How an antibody meets a greasy loop beside an acidic strand

The target is a glutaredoxin domain-containing protein, a small domain from a family known for thiol-disulfide chemistry. The binder is an antibody Fv, one heavy and one light variable domain. Every structure here, and every gain, loss or standstill, is a computational estimate, not a measurement.

Target sequence: MGAFFLPATTRRTLKIKLYTTPTCGTCKMAGRRLDSAGADVEIVDLTEHPDLLAELKSRLNKGVSEQIQVPLFEDENDEIFDITGLPGLVARVKQ

Starting binder, heavy then light: VH: EVQLVESGGGLVKPGGSLRLSCAASGFDVFKHNMHWVRQAPGKGLEWVSSIRRLGGTTYYADSVKGRFTISRDNSGNSLFLQMNSLRVEDTAVYYCARSTPVIHIGNTVTGSINWGQGTLVTVSS VL: QSVLTQTPSASGTPGQRVTISCSGSRSNIGRSPVYWFQQFPGAAPQLLIYRNNYRPSGVPARFSGSKSDTSASLAISGLRSEDEAHYYCAAWDRSLRGAVFGGGTKVTVL

This is the structural model for those sequences.
């Protein structure tokens, strides 16, 4: 997909940050699915990283009291996806 | 509020050098992909160079490769373009630009580019 | 010669539909997303359309983008006097390994 004025990265293994909470069952399923497909998944538990949560809210144009829905996925091309993007990410990993 | 302010333009003879600066405020230069785009007087837009936020990989237009260097500095939250071996055809207004991440929430896709006001570089004998 | 070919000008009266073409190749538009920029006299460019057909927040719905094969099109429906500007298409070119722009189209509102 590539960012503005830039090519898509050509890394062999797709690296994904997966933003989670400990009680998120869909996050665990998504992580297993990406890991099984061969992605390099970095789990980021937002309950343990309040600075990252605040930064993520800012990037999503969310107020400090607004909730963020998890899972969220961030690729190396500065793209952020919600759960509806998971099938596309899995397809990219299997390539 | 996101702002980008270019400086360092001016008059220089062919073969000379200039260093353009782009002071950023309202965001961290290292957290975004950054770009230089130029426009010769009365002409269209021409992409010059980009630097990725992750890893700092750099890209250059063929017309400037080997002569120009894009870089960034954390302490001053700034983007730079070092321009060496300048030619008359490098005469242009140089714009600094920031691109935001592309965000996919459901069927909604968002992203933007913010531009500075530009700085004029004139290469003339 | 710009890598992407745009007609140099287009015109219409208020309320009309104006279409701007952008012709490229398999190395750029055929394999890469197309972006459109609007530039008013004396101002920096502004993003108008990203990834072929998406409008950033604040861009009126009368602007629409499309792409077919190696060509792209920007349409302005319900033309208004404030739409008088230059319009540029852009895409990544895989052969040149760089971003490329069209030469620009000046839209005049009659």
């Amino acid at each position: 997909m590539g960012a503005f004025f830039l090519p898509a990265t050509t890394r062999r293994t797709l690296k994904i940050k997966l933003y989670t909470t400990p009680t998120c069952g869909t996050c665990k399923m998504a992580g297993r699915r990406l890991d099984s497909a061969g992605a390099d998944v970095e789990i980021v538990d937002l309950t343990e990283h309040p600075d990252l949560l605040a930064e993520l809210k800012s990037r999503l144009n969310k107020g400090v009291s607004e909730q963020i829905q998890v899972p969220l996925f961030e690729d190396e091309n500065d793209e952020i996806f919600d759960i509806t993007g998971l099938p596309g990410l899995v397809a990219r990993v299997k390539q | 509020e996101v702002q980008l302010v270019e400086s360092g333009g001016g008059l220089v003879k062919p073969g000379g050098s200039l260093r353009l600066s782009c002071a950023a405020s309202g965001f961290d230069v290292f957290k975004h992909n950054m770009h230089w785009v130029r426009q010769a007087p009365g002409k269209g837009l021409e992409w010059v160079s980009s630097i990725r936020r992750l890893g700092g990989t750099t890209y250059y237009a063929d017309s400037v490769k080997g002569r120009f260097t894009i870089s960034r500095d954390n302490s001053g939250n700034s983007l730079f373009l070092q321009m060496n071996s300048l030619r008359v055809e490098d005469t242009a207004v140089y714009y600094c630009a920031r691109s935001t991440p592309v965000i996919h929430i459901g069927n909604t896709v968002t992203g933007s580019i913010n531009w500075g006001q530009g700085t004029l570089v004139t290469v003339s004998s | 010669q710009s890598v992407l070919t745009q007609t140099p000008s287009a015109s219409g009266t208020p309320g009309q539909r104006v279409t701007i073409s952008c012709s490229g190749s398999r190395s750029n538009i055929g394999r890469s997303p197309v972006y459109w920029f609007q530039q008013f006299p004396g101002a920096a460019p502004q993003l108008l359309i990203y990834r072929n057909n998406y409008r950033p927040s604040g861009v009126p719905a009368r602007f629409s983008g499309s792409k077919s094969d190696t060509s792209a099109s920007l349409a302005i429906s319900g033309l208004r006097s404030e739409d008088e500007a230059h319009y540029y298409c852009a895409a990544w070119d895989r052969s040149l390994r760089g971003a490329v722009f069209g030469g620009g189209t000046k839209v005049t509102v009659l």

Residues are numbered sequentially along each chain shown, so the numbers may differ from standard antibody schemes.

The site poses a mixed chemical problem. At one side lies the target's N-terminal loop, with F4, F5 and L6 offering large greasy surfaces. Next to it runs a strand rich in acid, including E74, D78 and E79, with D82 just beyond. A helix adds E55, S58 and R59, so negative and positive charges sit close together. A binder has to bury the greasy part without leaving charges badly matched. The starting antibody spreads the work: both chains surround the phenylalanines, while the heavy chain also lies along the strand and reaches the helix. Each round tries one swap on the incumbent, the best design so far.

What happens if heavy K31, in the first heavy loop (CDR-H1), becomes phenylalanine: K31F?

Prediction: the swap is expected to hurt binding badly, and the incumbent stays. In the starting design, K31 lies against the target's E55 on the helix. With F31, the model finds no placement of the antibody it can trust, so there are no new contacts to read. Losing a positive charge beside an acid may contribute, but that is only an inference.

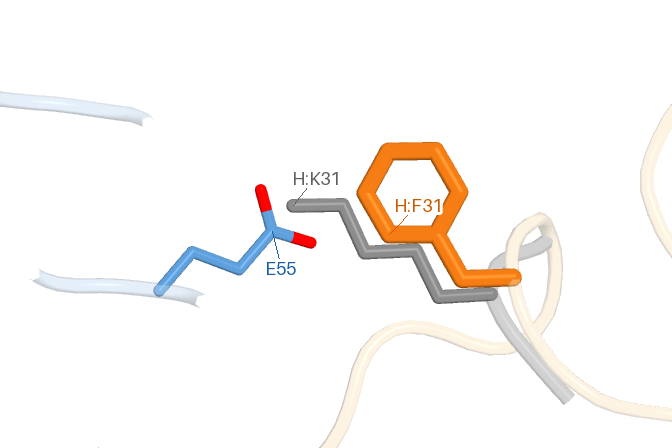
Heavy K31F laid onto the earlier design's pose, near target E55, with the old side chain gray, the new one orange and the target's residues blue. Here and below, any dashes link polar atoms that lie close in one sampled model; a bond that most other predictions lack is treated as absent in the text.

Can light R51, in the second light loop (CDR-L2), be reversed in charge with R51D?

Prediction: R51D is predicted to impair binding, so it is not carried forward. R51 rests against the target's M1. D51 instead forms a side-chain hydrogen bond to the backbone of M1, but it also brings a negative charge near the target's E79. Repulsion between those two acids probably outweighs the new hydrogen bond.

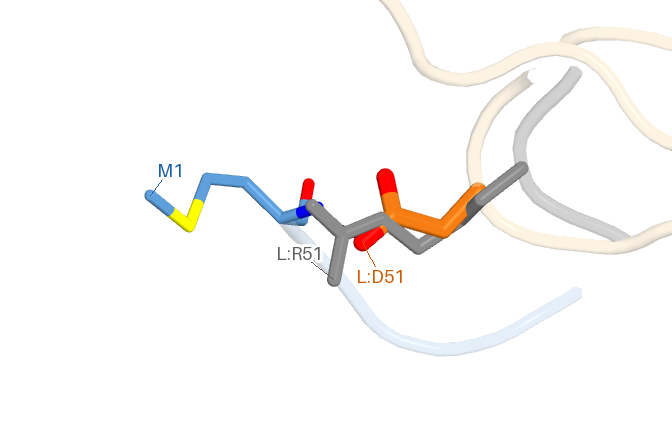
Light R51D beside target M1.

Heavy S112 sits in the long third heavy loop (CDR-H3), with only a marginal contact to the target's F4. What does a larger, greasy side chain do there, in S112L?

Prediction: a large loss of binding is expected, and the incumbent is unchanged. L112 makes no steady contact with the target. Around it, heavy P101 loses D78, heavy I113 loses F5 and light Y50 loses F4, while light F37 gains contact with F4. Leucine's extra bulk likely disturbs a region that is already well packed.

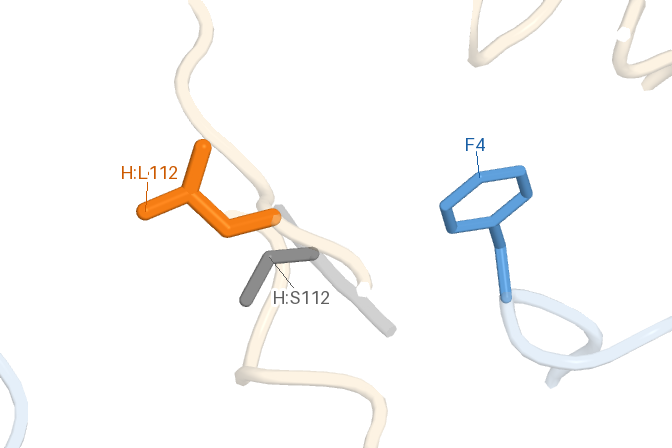
Heavy S112L near target F4.

Light W92, in the third light loop (CDR-L3), covers the target's F5, L6 and P7. What if this broad aromatic residue shrinks to threonine, W92T?

Prediction: binding is expected to stay about the same, and the incumbent is kept. T92 touches only L6. Elsewhere, heavy R52 loses its side-chain hydrogen bond to the backbone of P7, heavy V102 loses its backbone pairing with D78, and light L47 loses F4. The contacts do not explain why so many losses leave the prediction level.

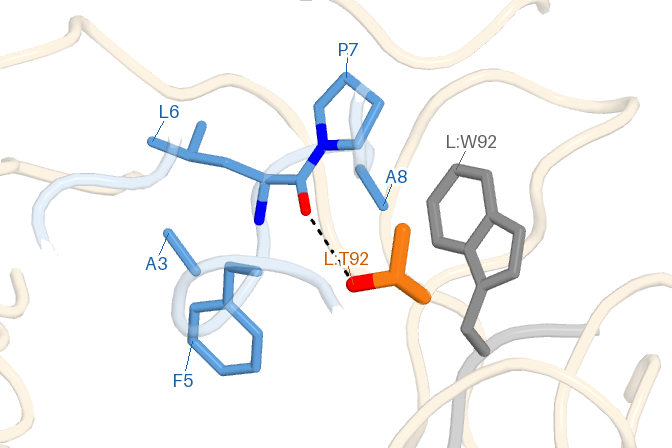
Light W92T among target A3, F5, L6, P7 and A8.

Heavy H104 is another CDR-H3 residue, lying along the target's acidic strand. Does it matter if its polar ring is replaced by a small greasy side chain, H104V?

Prediction: H104V is predicted to impair binding and is set aside. The backbone hydrogen bonds to I80 and D82 survive, as does the packing against F81. What disappears at this position is the hydrogen bond to E79, which valine's side chain cannot make. Heavy N33, R53 and V102 also lose polar contacts with the strand, although heavy R52 gains a hydrogen bond to N77 and light R51 gains packing on F81. The missing polar partner for E79 is a likely part of the cost.

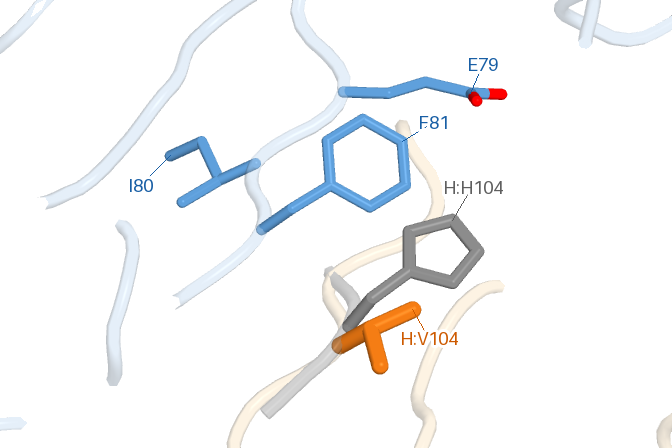
Heavy H104V beside target E79, I80 and F81.

Next to K31 in CDR-H1 is heavy H32, which makes no steady contact with the target. What does H32F do?

Prediction: the swap is expected to help binding, and F32 joins the incumbent. The new ring lies against R59 on the target's helix. Heavy P101 also comes to rest on R59, and light R51 gains a side-chain hydrogen bond to the backbone of G2. An aromatic face can sit favorably against a positively charged arginine, which may be part of the gain.

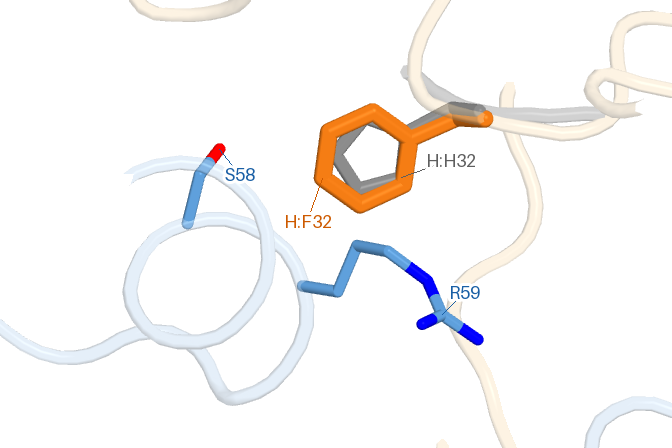
Heavy H32F near target S58 and R59, with the old binder laid onto the new pose.

With F32 in place, heavy S50 in the second heavy loop (CDR-H2) sits under the greasy loop, touching L6 and hydrogen bonding through its side chain to the backbone of F5. Would a greasier residue suit the spot, as in S50V?

Prediction: S50V is predicted to impair binding, leaving the incumbent as it was. V50 keeps no steady contact, and the whole pose shifts. Heavy K31 loses E55 and heavy F32 loses R59; the new contacts, heavy V102 on E79 and light P33 on N77, come with light R51 drawing near the like-charged R92. Valine's side chain cannot replace serine's hydrogen bond, a plausible reason for the loss.

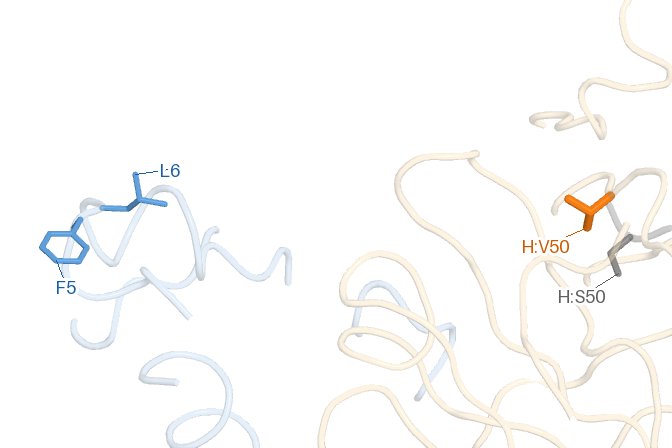
Heavy S50V near target F5 and L6.

Does light R51D fare differently now that heavy F32 is present?

Prediction: it is again expected to hurt binding, and R51 remains. In this incumbent, R51 has more to lose: contact with M1, a side-chain hydrogen bond to the backbone of G2, and a salt bridge with E79. D51 still touches M1, but the salt bridge gives way to two negative charges close together. That change from attraction to repulsion probably drives the result.

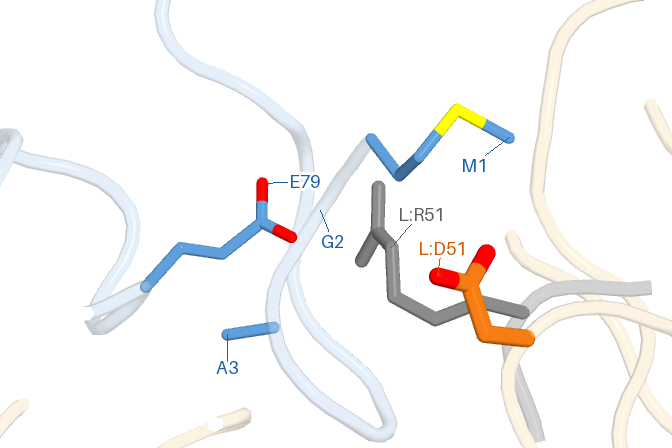
Light R51D near target M1, G2, A3 and E79.

Heavy V102, in CDR-H3, touches F4 while its backbone pairs with D78 and I80. Could a long positive side chain reach the nearby acids, V102R?

Prediction: a severe loss of binding is predicted, so V102 stays. R102 does reach E79 and forms a salt bridge, and the backbone pairing remains. But the contact with F4 is gone, and light R51 loses its hydrogen bond to the backbone of G2. Greasy contact here may be worth more than another charge pair.

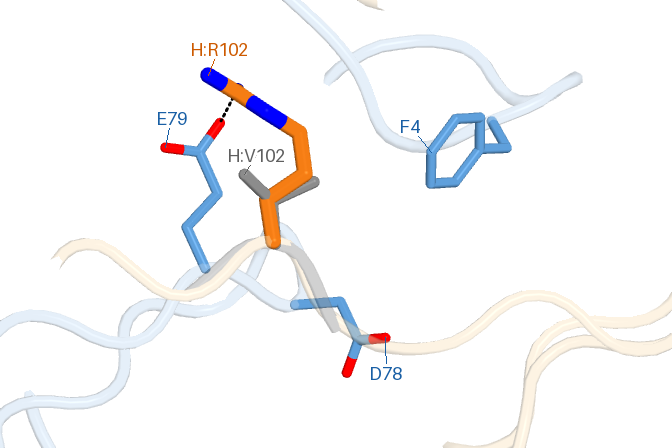
Heavy V102R near target F4, D78 and E79.

Farther along the same loop, heavy I105 rests against D82. What does trimming it slightly to valine do, I105V?

Prediction: the smaller residue is expected to hurt binding, and the incumbent holds. V105 still touches D82, so the local contact does not reveal the cost. The recorded losses are on the light chain, where Y35 and R51 both give up side-chain hydrogen bonds to the backbone of G2. Valine's smaller size may loosen the fit, though the contacts do not show how.

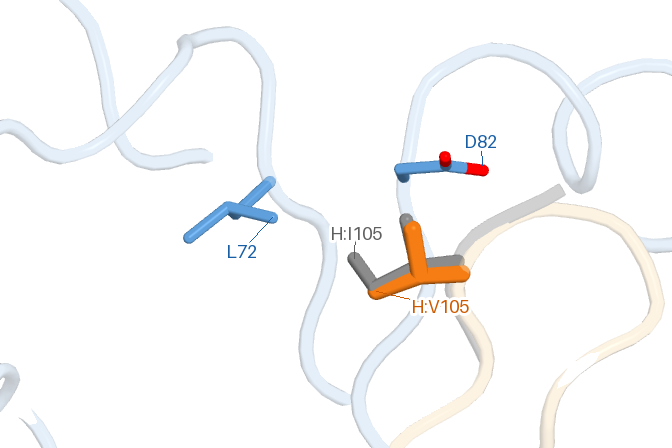
Heavy I105V near target L72 and D82.

Heavy R53, in CDR-H2, forms salt bridges with E55, E74 and D78, and also lies against R59. Is keeping the positive charge enough, as in R53K?

Prediction: R53K is predicted to impair binding strongly, and R53 is retained. K53 keeps the salt bridges with E74 and D78 but loses the one with E55 and the contact with R59. Nearby, heavy K31 loses E55, and heavy F32 moves from R59 to E55. Heavy P101 gains a backbone hydrogen bond to R59, and heavy I103 gains packing there. Lysine's smaller charged group likely serves fewer acids at once.

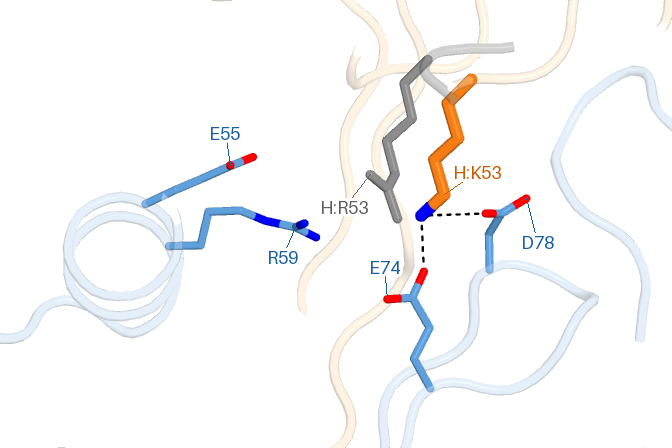
Heavy R53K among target E55, R59, E74 and D78.

Heavy K31 now has both packing and a salt bridge with E55, and its neighbor is F32 rather than H32. What does K31F do in this setting?

Prediction: this time the swap is expected to improve binding, and F31 joins F32 in the incumbent. The salt bridge is lost, but F31 lies against both E55 and S58 on the helix. The same swap was predicted to fail beside H32, so its effect seems to depend on its neighbor. The contacts do not settle why giving up a charge pair should pay here.

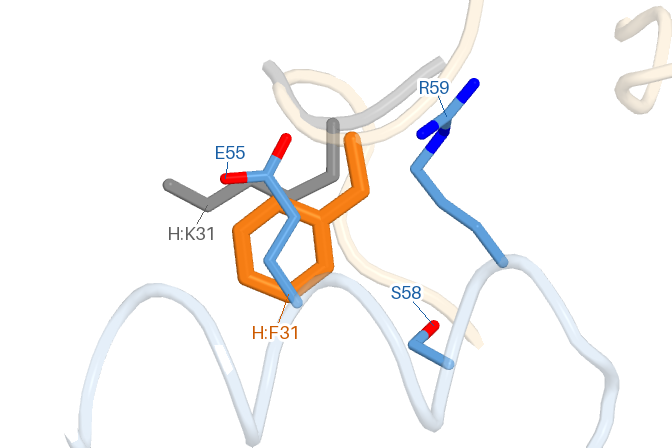
Heavy K31F near target E55, S58 and R59.

Heavy I113, near the end of CDR-H3, packs between the target's F4 and F5. Will a longer, more flexible greasy side chain do the same job, I113M?

Prediction: binding is expected to be nearly unchanged, and I113 is kept. M113 touches the same two phenylalanines, with no other contact change noted. Both side chains are greasy and fairly large, which fits the level result.

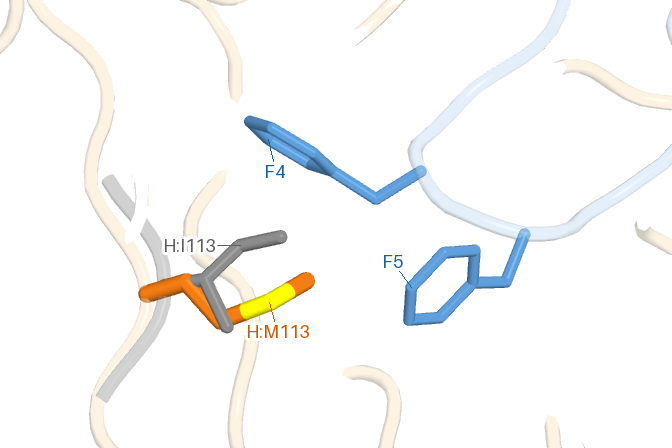
Heavy I113M against target F4 and F5.

How does heavy R53K behave once F31 and F32 are both present?

Prediction: it is expected to hurt binding severely, and the incumbent keeps R53. That arginine still bridges to E55, E74 and D78 while lying against R59. With K53, the model no longer settles on a dependable pose, so its contacts cannot be compared. Equal charge does not make the two residues equivalent; arginine's larger charged group is a likely difference.

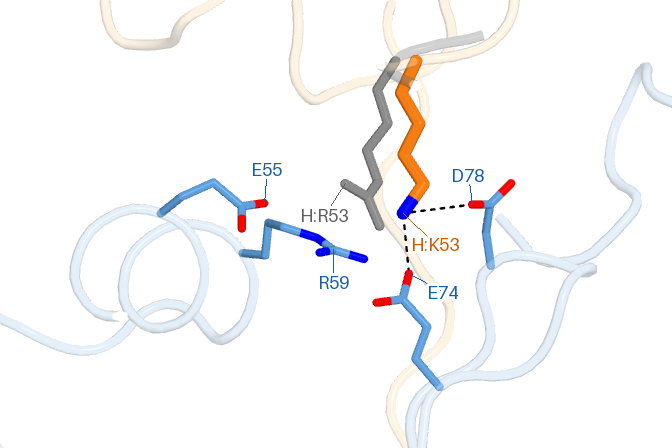
Heavy R53K near target E55, R59, E74 and D78.

Does position 31 need an aromatic ring, or will a small polar residue do? The swap is F31S, with F32 left in place.

Prediction: little change in binding is expected, so the incumbent retains F31. S31 gives up S58 but keeps contact with E55 and adds a hydrogen bond to it. Light R51 loses its packing on E79. Serine's polarity suits an acidic neighbor, which may make up for the smaller surface.

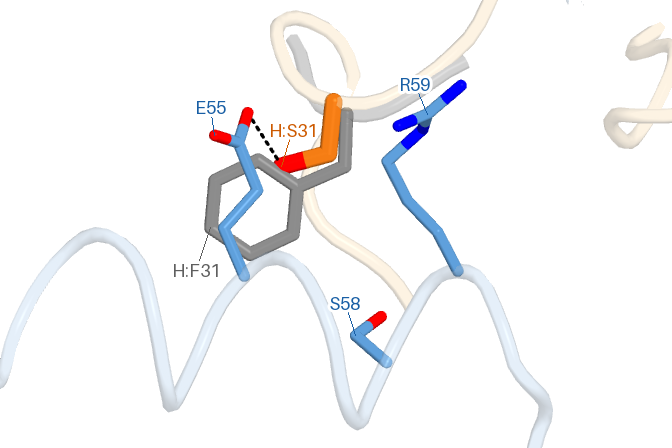
Heavy F31S near target E55, S58 and R59.

Heavy N33, also in CDR-H1, touches L6 and hydrogen bonds to D78. What if its neutral side chain becomes a negative one of similar size, N33D?

Prediction: a large loss of binding is predicted, and N33 stays. The model offers no reliable pose for D33, so any new contacts are unknown. Placing an acid where asparagine had met D78 would likely set two negative charges against each other.

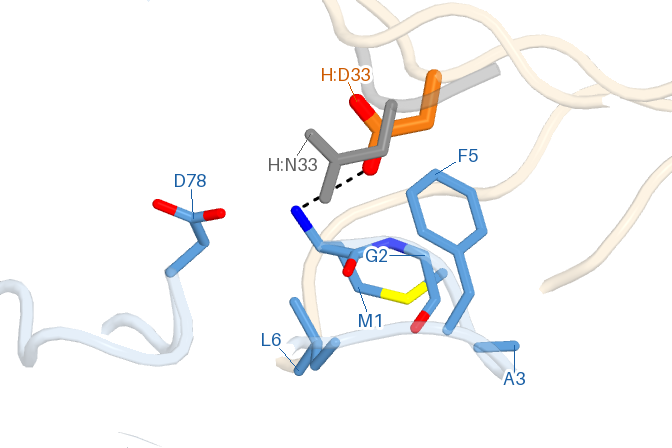
Heavy N33D among target M1, G2, A3, F5, L6 and D78.

Heavy P101, in CDR-H3, now touches R59, D78 and I80. Can a much larger aromatic residue take its place, P101Y?

Prediction: P101Y is expected to damage binding heavily and is not adopted. Its pose cannot be trusted, so what Y101 would touch is unclear. Proline is compact and in contact with three target residues, and tyrosine may simply be too large for that space.

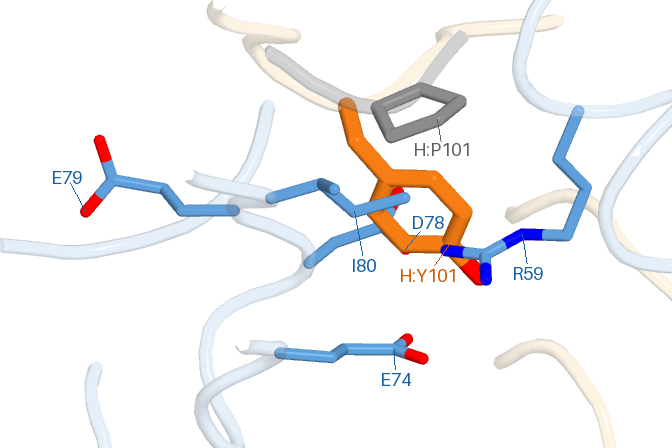
Heavy P101Y laid onto the earlier design's pose, near target R59, E74, D78, E79 and I80.

Finally for the greasy pocket around F4 and F5, how much side chain does heavy position 113 need? The swap is I113A.

Prediction: cutting it down to alanine is predicted to impair binding greatly, so I113 remains. A113 has no steady contact with the target. Heavy H35 moves from F5 to F4, heavy V37 loses F5, and heavy S50 loses its hydrogen bond to the backbone of F5. New contacts from heavy V102 to G2 and heavy W115 to F4 do not rescue the prediction. Alanine is probably too small to fill the space.

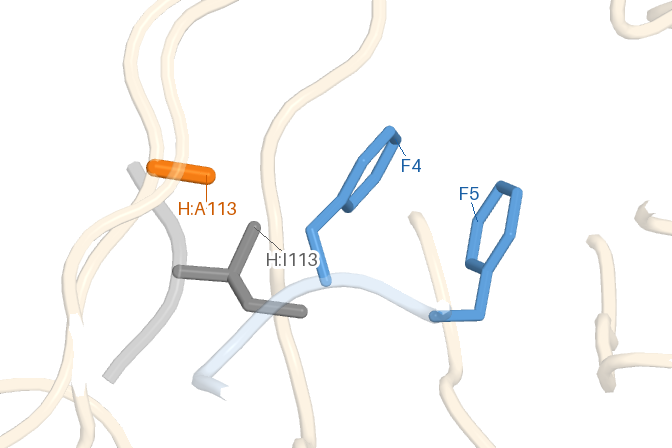
Heavy I113A beside target F4 and F5.

The best design overall carries two heavy-chain swaps, H32F/K31F, and is predicted to bind far better than the starting antibody.

Final binder, heavy then light: VH: EVQLVESGGGLVKPGGSLRLSCAASGFDVFFFNMHWVRQAPGKGLEWVSSIRRLGGTTYYADSVKGRFTISRDNSGNSLFLQMNSLRVEDTAVYYCARSTPVIHIGNTVTGSINWGQGTLVTVSS VL: QSVLTQTPSASGTPGQRVTISCSGSRSNIGRSPVYWFQQFPGAAPQLLIYRNNYRPSGVPARFSGSKSDTSASLAISGLRSEDEAHYYCAAWDRSLRGAVFGGGTKVTVL

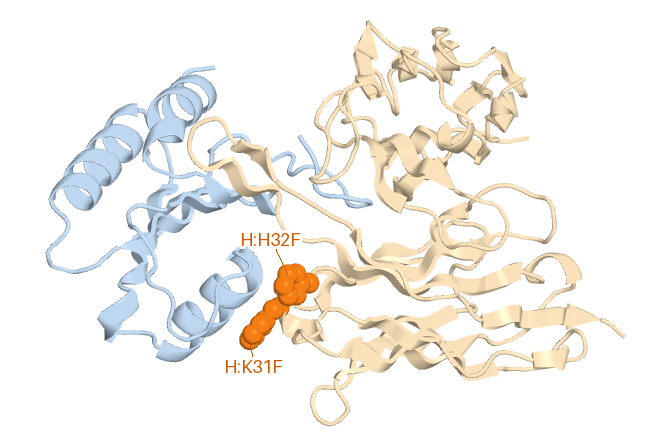
The whole final complex, with the target pale blue, the binder pale orange and the side chains that differ from the start shown as orange spheres.

What does this target want from a binder? Around F4 and F5, the predictions favor a sizeable greasy side chain at heavy 113: isoleucine and methionine come out level, while alanine falls far behind. Heavy 102 favors valine over arginine, even though arginine finds an acid to pair with. Nearby, heavy 112 is better left as serine than filled with leucine, and heavy 50 favors serine, which can hydrogen bond to the loop's backbone.

Along the acidic strand, charge and shape both matter. Heavy 53 favors arginine, and lysine is predicted to be a poor substitute in both settings tried. Light 51 favors arginine over aspartate, also in both settings. Heavy 33 favors neutral asparagine over aspartate, and heavy 104 favors histidine over valine. Compact proline at heavy 101 and isoleucine at heavy 105 are favored over the single alternative tried at each.

By the helix, phenylalanine at heavy 32 is the clearest gain, lying against R59. Heavy 31 depends on context: phenylalanine is predicted to help beside F32 but not beside H32, and serine does about as well once F32 is there. Light 92 is more forgiving than its broad contacts suggest, since threonine is predicted to match tryptophan.

The main things to avoid are extra negative charge facing D78 or E79, bulk forced into the tight parts of CDR-H3, and lost volume against F4 and F5. These are preferences in a model, and whether any of these antibodies really binds remains unknown.